Nanobody design against a Hyphomicrobiales cupin type-2 domain-containing protein

Target sequence: MKYFHRFDQMEQFAFGPKVTSSFGAKVPGQRMILGLAKKAPGTGSKMHKHNAEQFNYMLQGTATAIVGDEEMIIKAGDVVYMPPDVPHSITAIGDEEVIFLTVKDTFEEFRVDLVGE

Starting nanobody: QVQLQESGGGLVQPGGSLRLSCAASGSVSSRGTSGWYRQVPGKERELVATILRRGDTYFADSARGRFTISRGNAKNTVYLQMNNLKPEDTAVYYCWSRDVSLINGGTWGQGTQVTVSS

Predicted starting complex, target first:
């Protein structure tokens, strides 16, 4: 069991290249996964849902976020909450790379579905 | 697929106004977040304004208070009203429309030149 981590010293990888532009590093726990994720300006995700509950804490940049029927502009300091199986899509806008801390649960075997296909 | 065409650019004196239009054509049924960017030669494109599907707006600091962004009644057209124009607003202005079926963001127009000079 490794207790101490540094995101900037970890392998960087695409989190789901068929679904999202997010890339970065993840620390898998027993009940949750903590990641530091990035999106290039103008990129985002397709509309999708997954069985994991998810929080994003925004650290840098500006994005639009759709969760369920709601859409908001989000910036550093904002939190996006995505309950299990609620459709969502996040797209970076503006000039900066979007950076965020993301947490997902591991309560069930992970399953993701695209929405509107 | 959606195609975007900007219009309304041109030459204007400092302090003047222009209204840019972005008309969508082709498969236009799924207009989500749209916006305007601008680019000065040799620099990266920068965000000017964004309008969400439900009408909420966001502006870059350089545009806030002087520009407004709106959507036409049929929602196929997005407008940028630019007031109190300054020489530093000179740029090519690009319309952008989000597409949630794509990872790489959305669709861009061809651009329209705005020049603020006497």
């Amino acid at each position: 069991m490794k207790y101490f981590h540094r995101f900037d010293q970890m392998e960087q990888f695409a989190f789901g290249p068929k679904v999202t532009s997010s890339f970065g590093a993840k620390v898998p726990g027993q009940r949750m996964i903590l990641g530091l994720a990035k999106k290039a300006p103008g990129t985002g995700s397709k509309m999708h849902k997954h069985n994991a509950e998810q929080f994003n804490y925004m650290l840098q940049g500006t994005a639009t976020a759709i969760v369920g029927d709601e859409e908001m502009i989000i910036k550093a300091g904002d939190v996006v909450y995505m309950p299990p199986d609620v459709p969502h899509s996040i797209t970076a806008i503006g000039d900066e790379e979007v950076i965020f801390l993301t947490v997902k649960d591991t309560f069930e075997e992970f399953r993701v579905d695209l929405v509107g296909e | 697929q959606v195609q975007l065409q900007e219009s309304g650019g041109g030459l204007v004196q400092p302090g003047g106004s222009l209204r840019l239009s972005c008309a969508a054509s082709g498969s236009v049924s799924s207009r989500g977040t749209s916006g305007w960017y601008r680019q000065v030669p040799g620099k990266e494109r920068e965000l000017v304004a964004t309008i969400l599907r439900r009408g909420d707006t966001y502006f870059a600091d350089s545009a806030r208070g002087r520009f407004t962004i709106s959507r036409g009644n049929a929602k196929n057209t997005v407008y940028l009203q630019m007031n109190n124009l300054k020489p530093e607003d000179t740029a090519v202005y690009y319309c952008w429309s989000r597409d949630v079926s794509l990872i790489n963001g959305g669709t861009w127009g061809q651009g329209t030149q705005v020049t603020v000079s006497s």

The site combines strands with flanking loops. The nanobody's CDR2 lies along target strand residues E71 to I73, while CDR3 reaches from target S89 and T91 to the loops at V19 to S21 and G42 to M47. Numbering is sequential along each chain, not by an antibody scheme.

Every structure and binding outcome here is computed, not measured. Substitutions are always in the nanobody, and each trial is compared with the template, the best design up to that point.

Trial 1. R98F and N104P alter CDR3. R98 hydrogen-bonds to target T64, S89 and T91, packs against I66 and forms a salt bridge with E71, whereas N104 only grazes target G42 and T43. Predicted binding is much weaker, with no reliable pose. A rigid ring may fit poorly at 98, or proline may distort the loop.

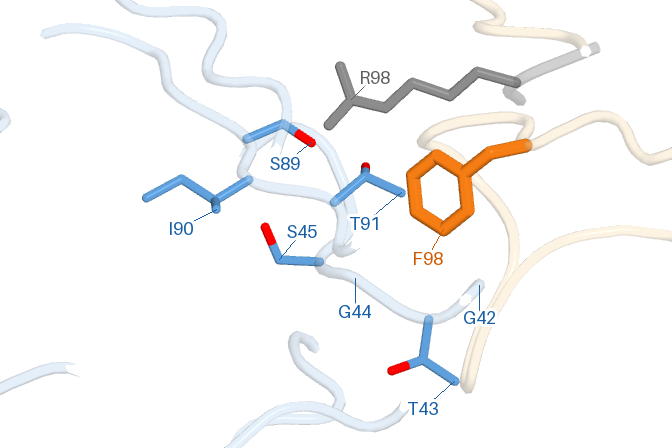
R98F near target S89, T91 and G42 to S45, with the old side chain gray, the new one orange and target residues blue. Dashes in these pictures mark polar contacts in a single prediction; a bond that most other predictions lack is treated as absent in the text.

Trial 2. Y58F removes the hydroxyl from a CDR2 ring resting on target I73 and K75. V100Q changes a CDR3 residue that packs against target M47 and pairs with its backbone. Computed binding goes down sharply, and the pose is uncertain. Polar glutamine may be a poor neighbor for methionine, though its effect cannot be separated from that of Y58F.

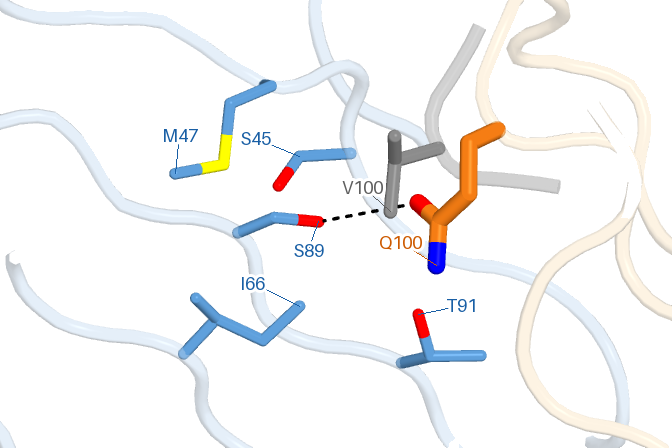
V100Q beside target M47, I66 and S89.

Trial 3. L52Y enlarges a CDR2 side chain lying across target E71, M72 and I73. I103V shortens a CDR3 residue that contacts target K18 to S21 and K46 and pairs with the G44 backbone. The variant is a far poorer predicted binder and has no dependable pose. Crowding at 52 or lost packing at 103 could be responsible.

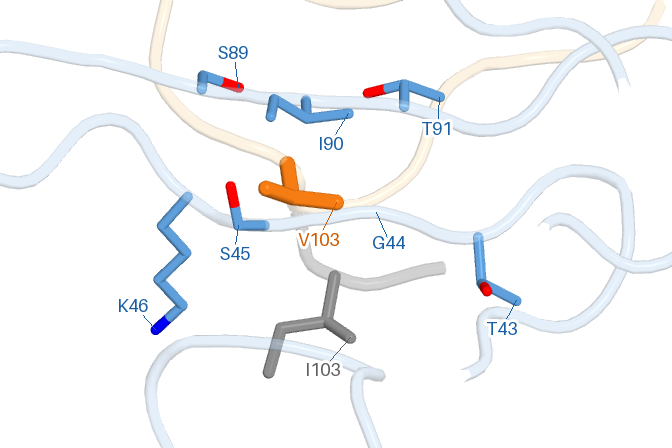
I103V, laid onto the template's pose, near target T43 to K46.

Trial 4. T33Y replaces a CDR1 threonine hydrogen-bonded to target E71, and G105Q replaces a CDR3 glycine paired with the target G42 backbone. The predicted effect is strongly negative, leaving the nanobody's placement unresolved. Both add considerable bulk close to the target, which may not accommodate it.

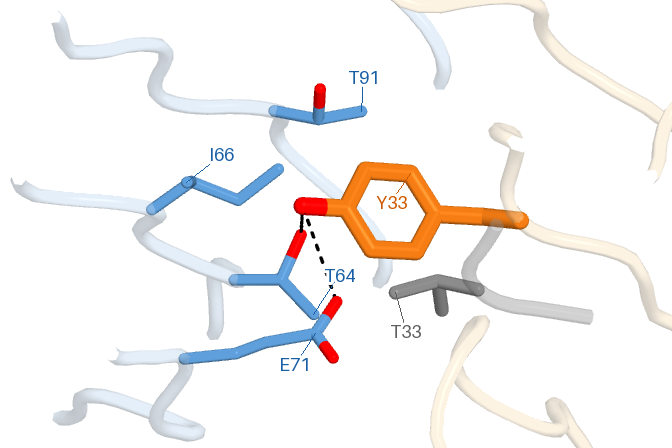
T33Y near target T64, I66, E71 and T91.

Trial 5. Y58D replaces the ring on target I73 and K75, while R98L gives up the arginine's polar network with target T64, E71, S89 and T91. Predicted binding is stronger, and this becomes the template. D58 forms a salt bridge with target K75, and L98 packs against target T91. Framework Y37 shifts its hydrogen bond from the target G94 backbone to that of I93, and nanobody V100 gains contact with target S89. The new charge pair may help, and leucine may be less costly to bury than arginine, but neither is tested alone.

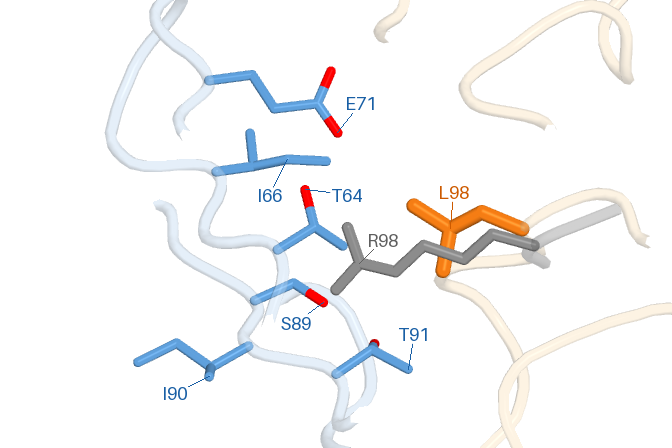
R98L among target T64, I66, E71, S89 and T91.

Trial 6. L102S changes a CDR3 leucine that only brushes target S45 and K46. Computed binding goes up, and S102 is carried forward. Serine makes just as little contact. Nanobody L98 gains target T64, I103 loses target K18 and S21, and framework E44 nears the like-charged target D95. These shifts do not explain the gain, though a largely exposed position may suit a small polar residue.

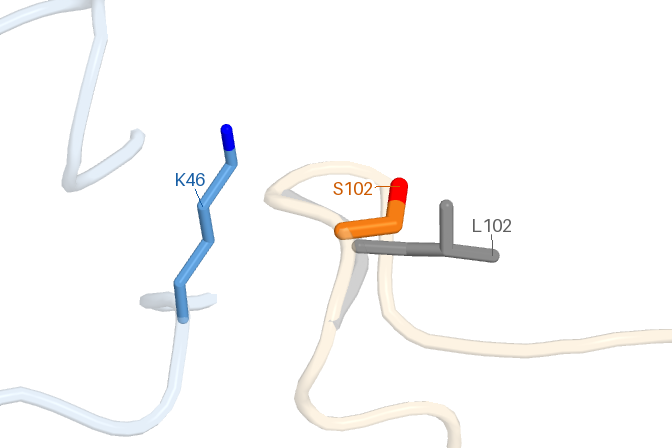
L102S beside target K46.

Trial 7. T33S trims the hydrogen-bond partner of target E71, and T50W enlarges a CDR2 residue touching target I73. The pair is predicted to destabilize the complex. S33 keeps the hydrogen bond, W50 reaches both target I73 and I93, and framework L47 gains a backbone hydrogen bond to target D95. However, nanobody R54 loses its salt bridge with target D69, and G105 its bond to target G42. Tryptophan may gain local contact by shifting the rest of the interface.

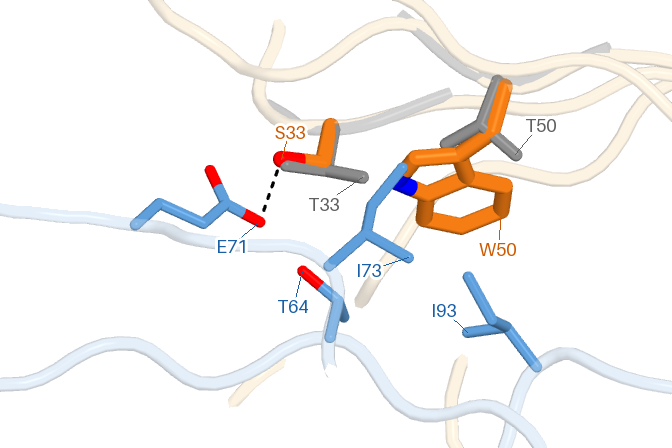
T50W and T33S near target T64, E71, I73 and I93.

Trial 8. L52M, V100N and N104Y change the leucine on target E71 to I73, the valine on target M47 and S89, and the asparagine skimming target G42 and T43. Predicted binding is far weaker. M52 and Y104 reproduce the old contacts, and N100 holds M47 but loses S89. Polarity at 100 may be unfavorable, but so small a contact change hardly explains the drop.

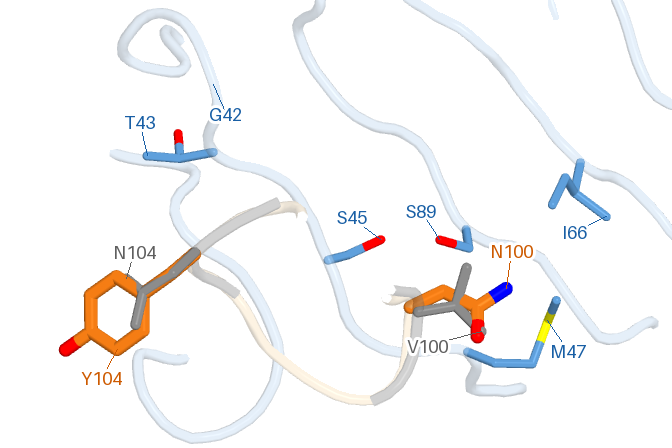
V100N and N104Y near target G42, T43, M47 and S89.

Trial 9. T50D puts a charge where threonine meets target I73, and V100A shrinks the side chain on target M47 and S89. Computed binding goes down steeply, and no credible pose emerges. Both plausibly sacrifice nonpolar contact, and aspartate is costly to bury against isoleucine.

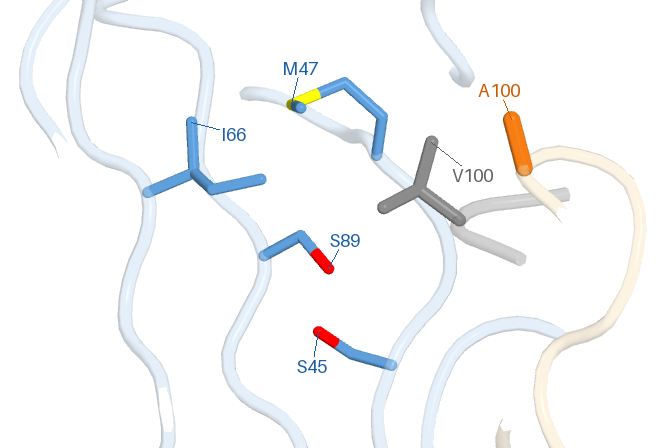
V100A, laid onto the template's pose, near target M47, I66 and S89.

Trial 10. G105P replaces the glycine hydrogen-bonded to the target G42 backbone. This is predicted to destabilize the complex greatly. Proline, which has no backbone NH, loses that bond and packs against target T43. Farther away, nanobody D58 loses its salt bridge with target K75, L52 loses target M72, and L47 loses target G94. In this template, proline seems to shift how the whole nanobody sits.

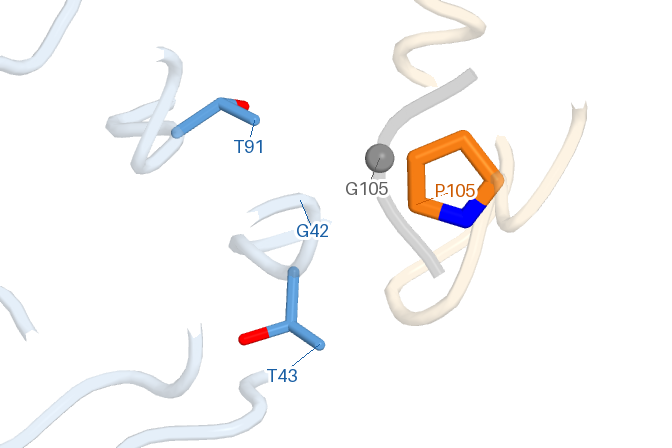
G105P near target G42, T43 and T91.

Trial 11. L52F puts a ring on target E71 to I73. S102P and G106K change CDR3 residues in only faint contact with the target, at S45 and K46 and at G42 respectively. The result is a much poorer predicted binder without a trustworthy pose. An aromatic at 52 again accompanies a loss, although the proline or the added charge could equally be the cause.

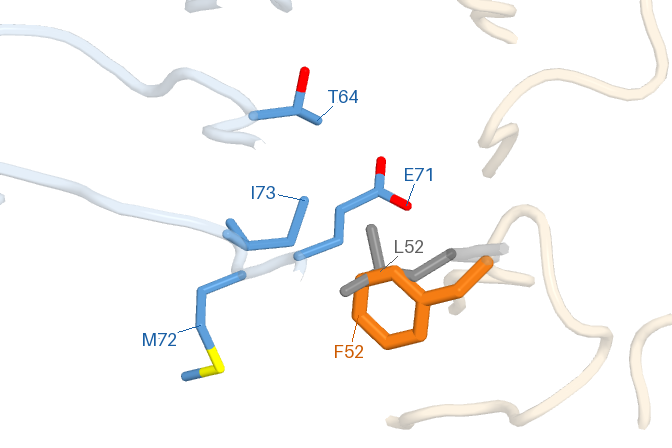
L52F against target T64 and E71 to I73.

Trial 12. D58Q neutralizes the salt-bridge partner of target K75, and N104D adds a charge at the fringe of target G42 and T43. The predicted effect is heavily negative. Q58 touches target I73 instead, and D104 remains peripheral. Nanobody L47, T50 and L52 lose target I93, I73 and M72 respectively. The salt bridge may help seat CDR2, but N104D could also contribute.

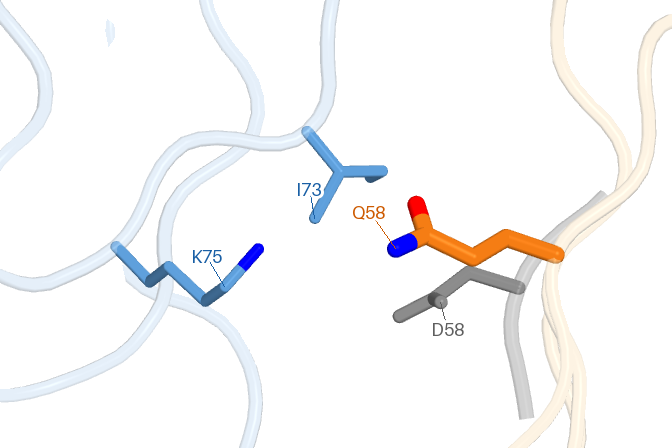
D58Q beside target I73 and K75.

Trial 13. T33I removes the hydroxyl bonded to target E71, R54W removes the CDR2 charge paired with target D69, and I103V shortens the side chain on target V19, T20 and K46. Predicted binding is much weaker, and the complex cannot be modelled reliably. Leaving target acids without polar partners is one possible cause, and reduced packing at 103 is another.

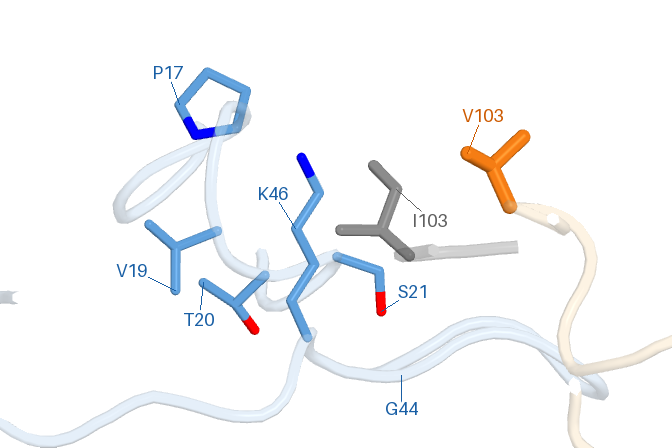
I103V, laid onto the template's pose, near target V19, T20, S21 and K46.

Trial 14. G105S adds a small side chain to the glycine paired with target G42. Computed binding goes down markedly. S105 keeps the backbone hydrogen bond, so the contacts offer no explanation. This version of the loop may depend on conformations that glycine adopts most easily.

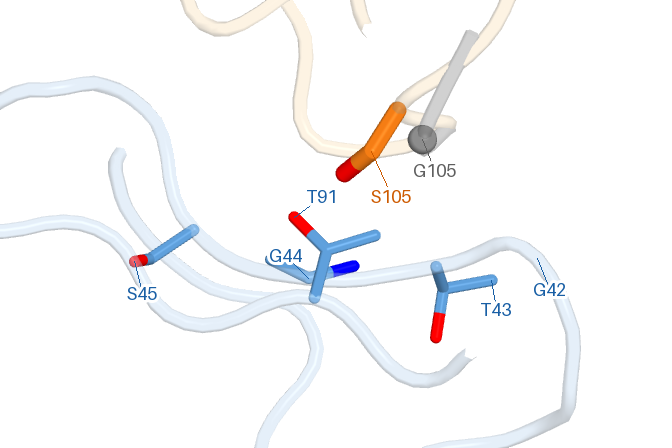
G105S near target G42 to S45 and T91.

Trial 15. G32K changes a CDR1 residue with no lasting target contact, R54K swaps the base paired with target D69, and V100L enlarges the side chain on target M47 and S89. The combination is a better predicted binder and becomes the template. K32 makes no stable contact, and K54 keeps the hydrogen bond to the D69 backbone but not the salt bridge. L100 retains M47 and trades S89 for target I66, while L98 loses target T64. Leucine's longer nonpolar reach is a plausible contributor, though it is not isolated.

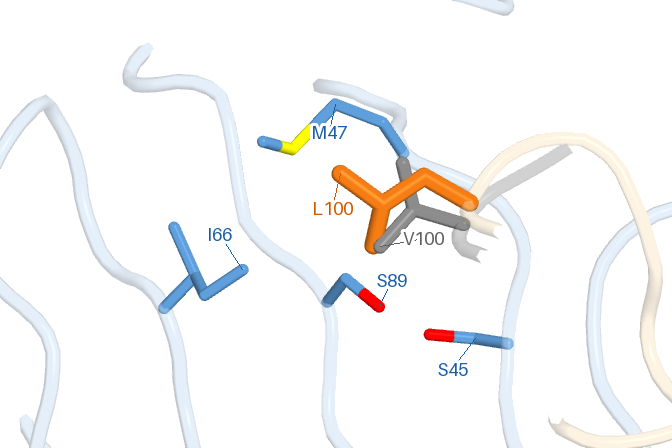
V100L near target M47, I66 and S89.

Trial 16. S101R and G106F enlarge CDR3 residues, the first grazing target K46 and the second making no consistent contact. Predicted binding is weaker. F106 packs against target G42, T91 and I93, but nanobody G105 loses its bond to G42, and Y37 trades packing on I93 for a hydrogen bond to the target G94 backbone. The ring may displace the loop, or R101, still peripheral, may be repelled by K46.

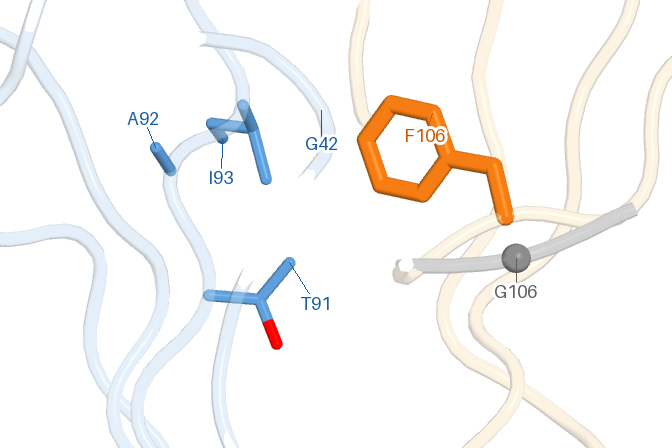
G106F near target G42 and T91 to I93.

Trial 17. G105P and G106F replace adjacent glycines, the first bonded to target G42 and the second without regular contact. Together they are predicted to stabilize the complex, and both are kept. P105 packs against target T43, and F106 against target G42 and I93. Nanobody Y37 loses packing on I93 but adds hydrogen bonds to the target G94 and D95 backbone, T50 gains I93, and L100 loses target I66. Each substitution appeared earlier in a losing variant, so they may cooperate: if F106 already disrupts the G42 bond, proline has little to lose and may hold the ring in place. The template has also changed since trial 10, and S101R is absent here.

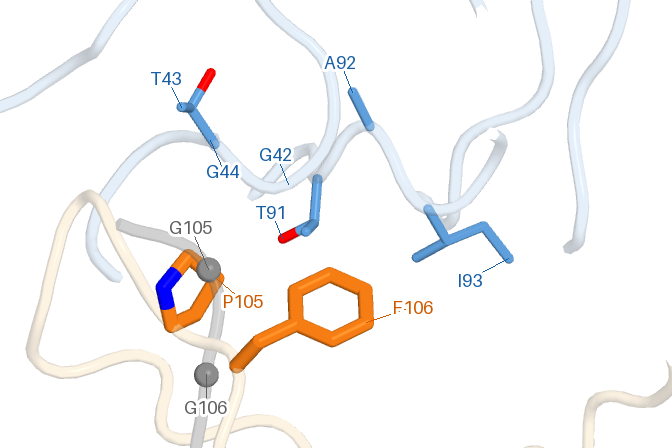
G105P and G106F near target G42 to G44 and T91 to I93.

The best design carries G32K, R54K, Y58D, R98L, V100L, L102S, G105P and G106F. It is a far better predicted binder than the start, and its interface is modelled with confidence.

Final nanobody: QVQLQESGGGLVQPGGSLRLSCAASGSVSSRKTSGWYRQVPGKERELVATILRKGDTDFADSARGRFTISRGNAKNTVYLQMNNLKPEDTAVYYCWSLDLSSINPFTWGQGTQVTVSS

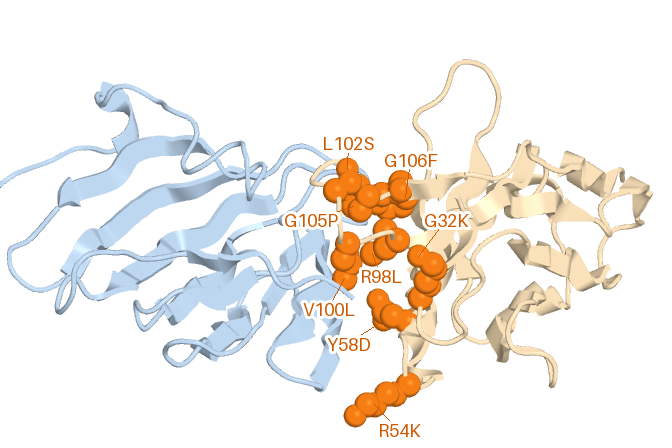
The final complex, with the target pale blue, the nanobody pale orange and side chains that differ from the start as orange spheres.

The predictions favor nonpolar cover for target I73 and I93, supplied by nanobody L47, T50, L52, W96 and F106, with polar partners around it. Nanobody T33 and the R53 backbone bond to target E71, K54 to the D69 backbone, and Y37 to the backbone from I93 to D95. An acid at nanobody position 58 pairs with target K75.

In CDR3, they favor aliphatic side chains: L98 on target T91, L100 beside target M47, and I103 on target V19, T20 and K46. The backbones at 100 and 103 pair with target M47 and G44. Serine is preferred to leucine at 102, and P105 and F106 are favored together.

The clearest changes to avoid are serine or proline at 105 while 106 remains glycine. Evidence from combined substitutions also argues against bulk at 33, tryptophan or aspartate at 50, aromatics at 52, losing the acid at 58, small or polar residues at 100, and shortening I103.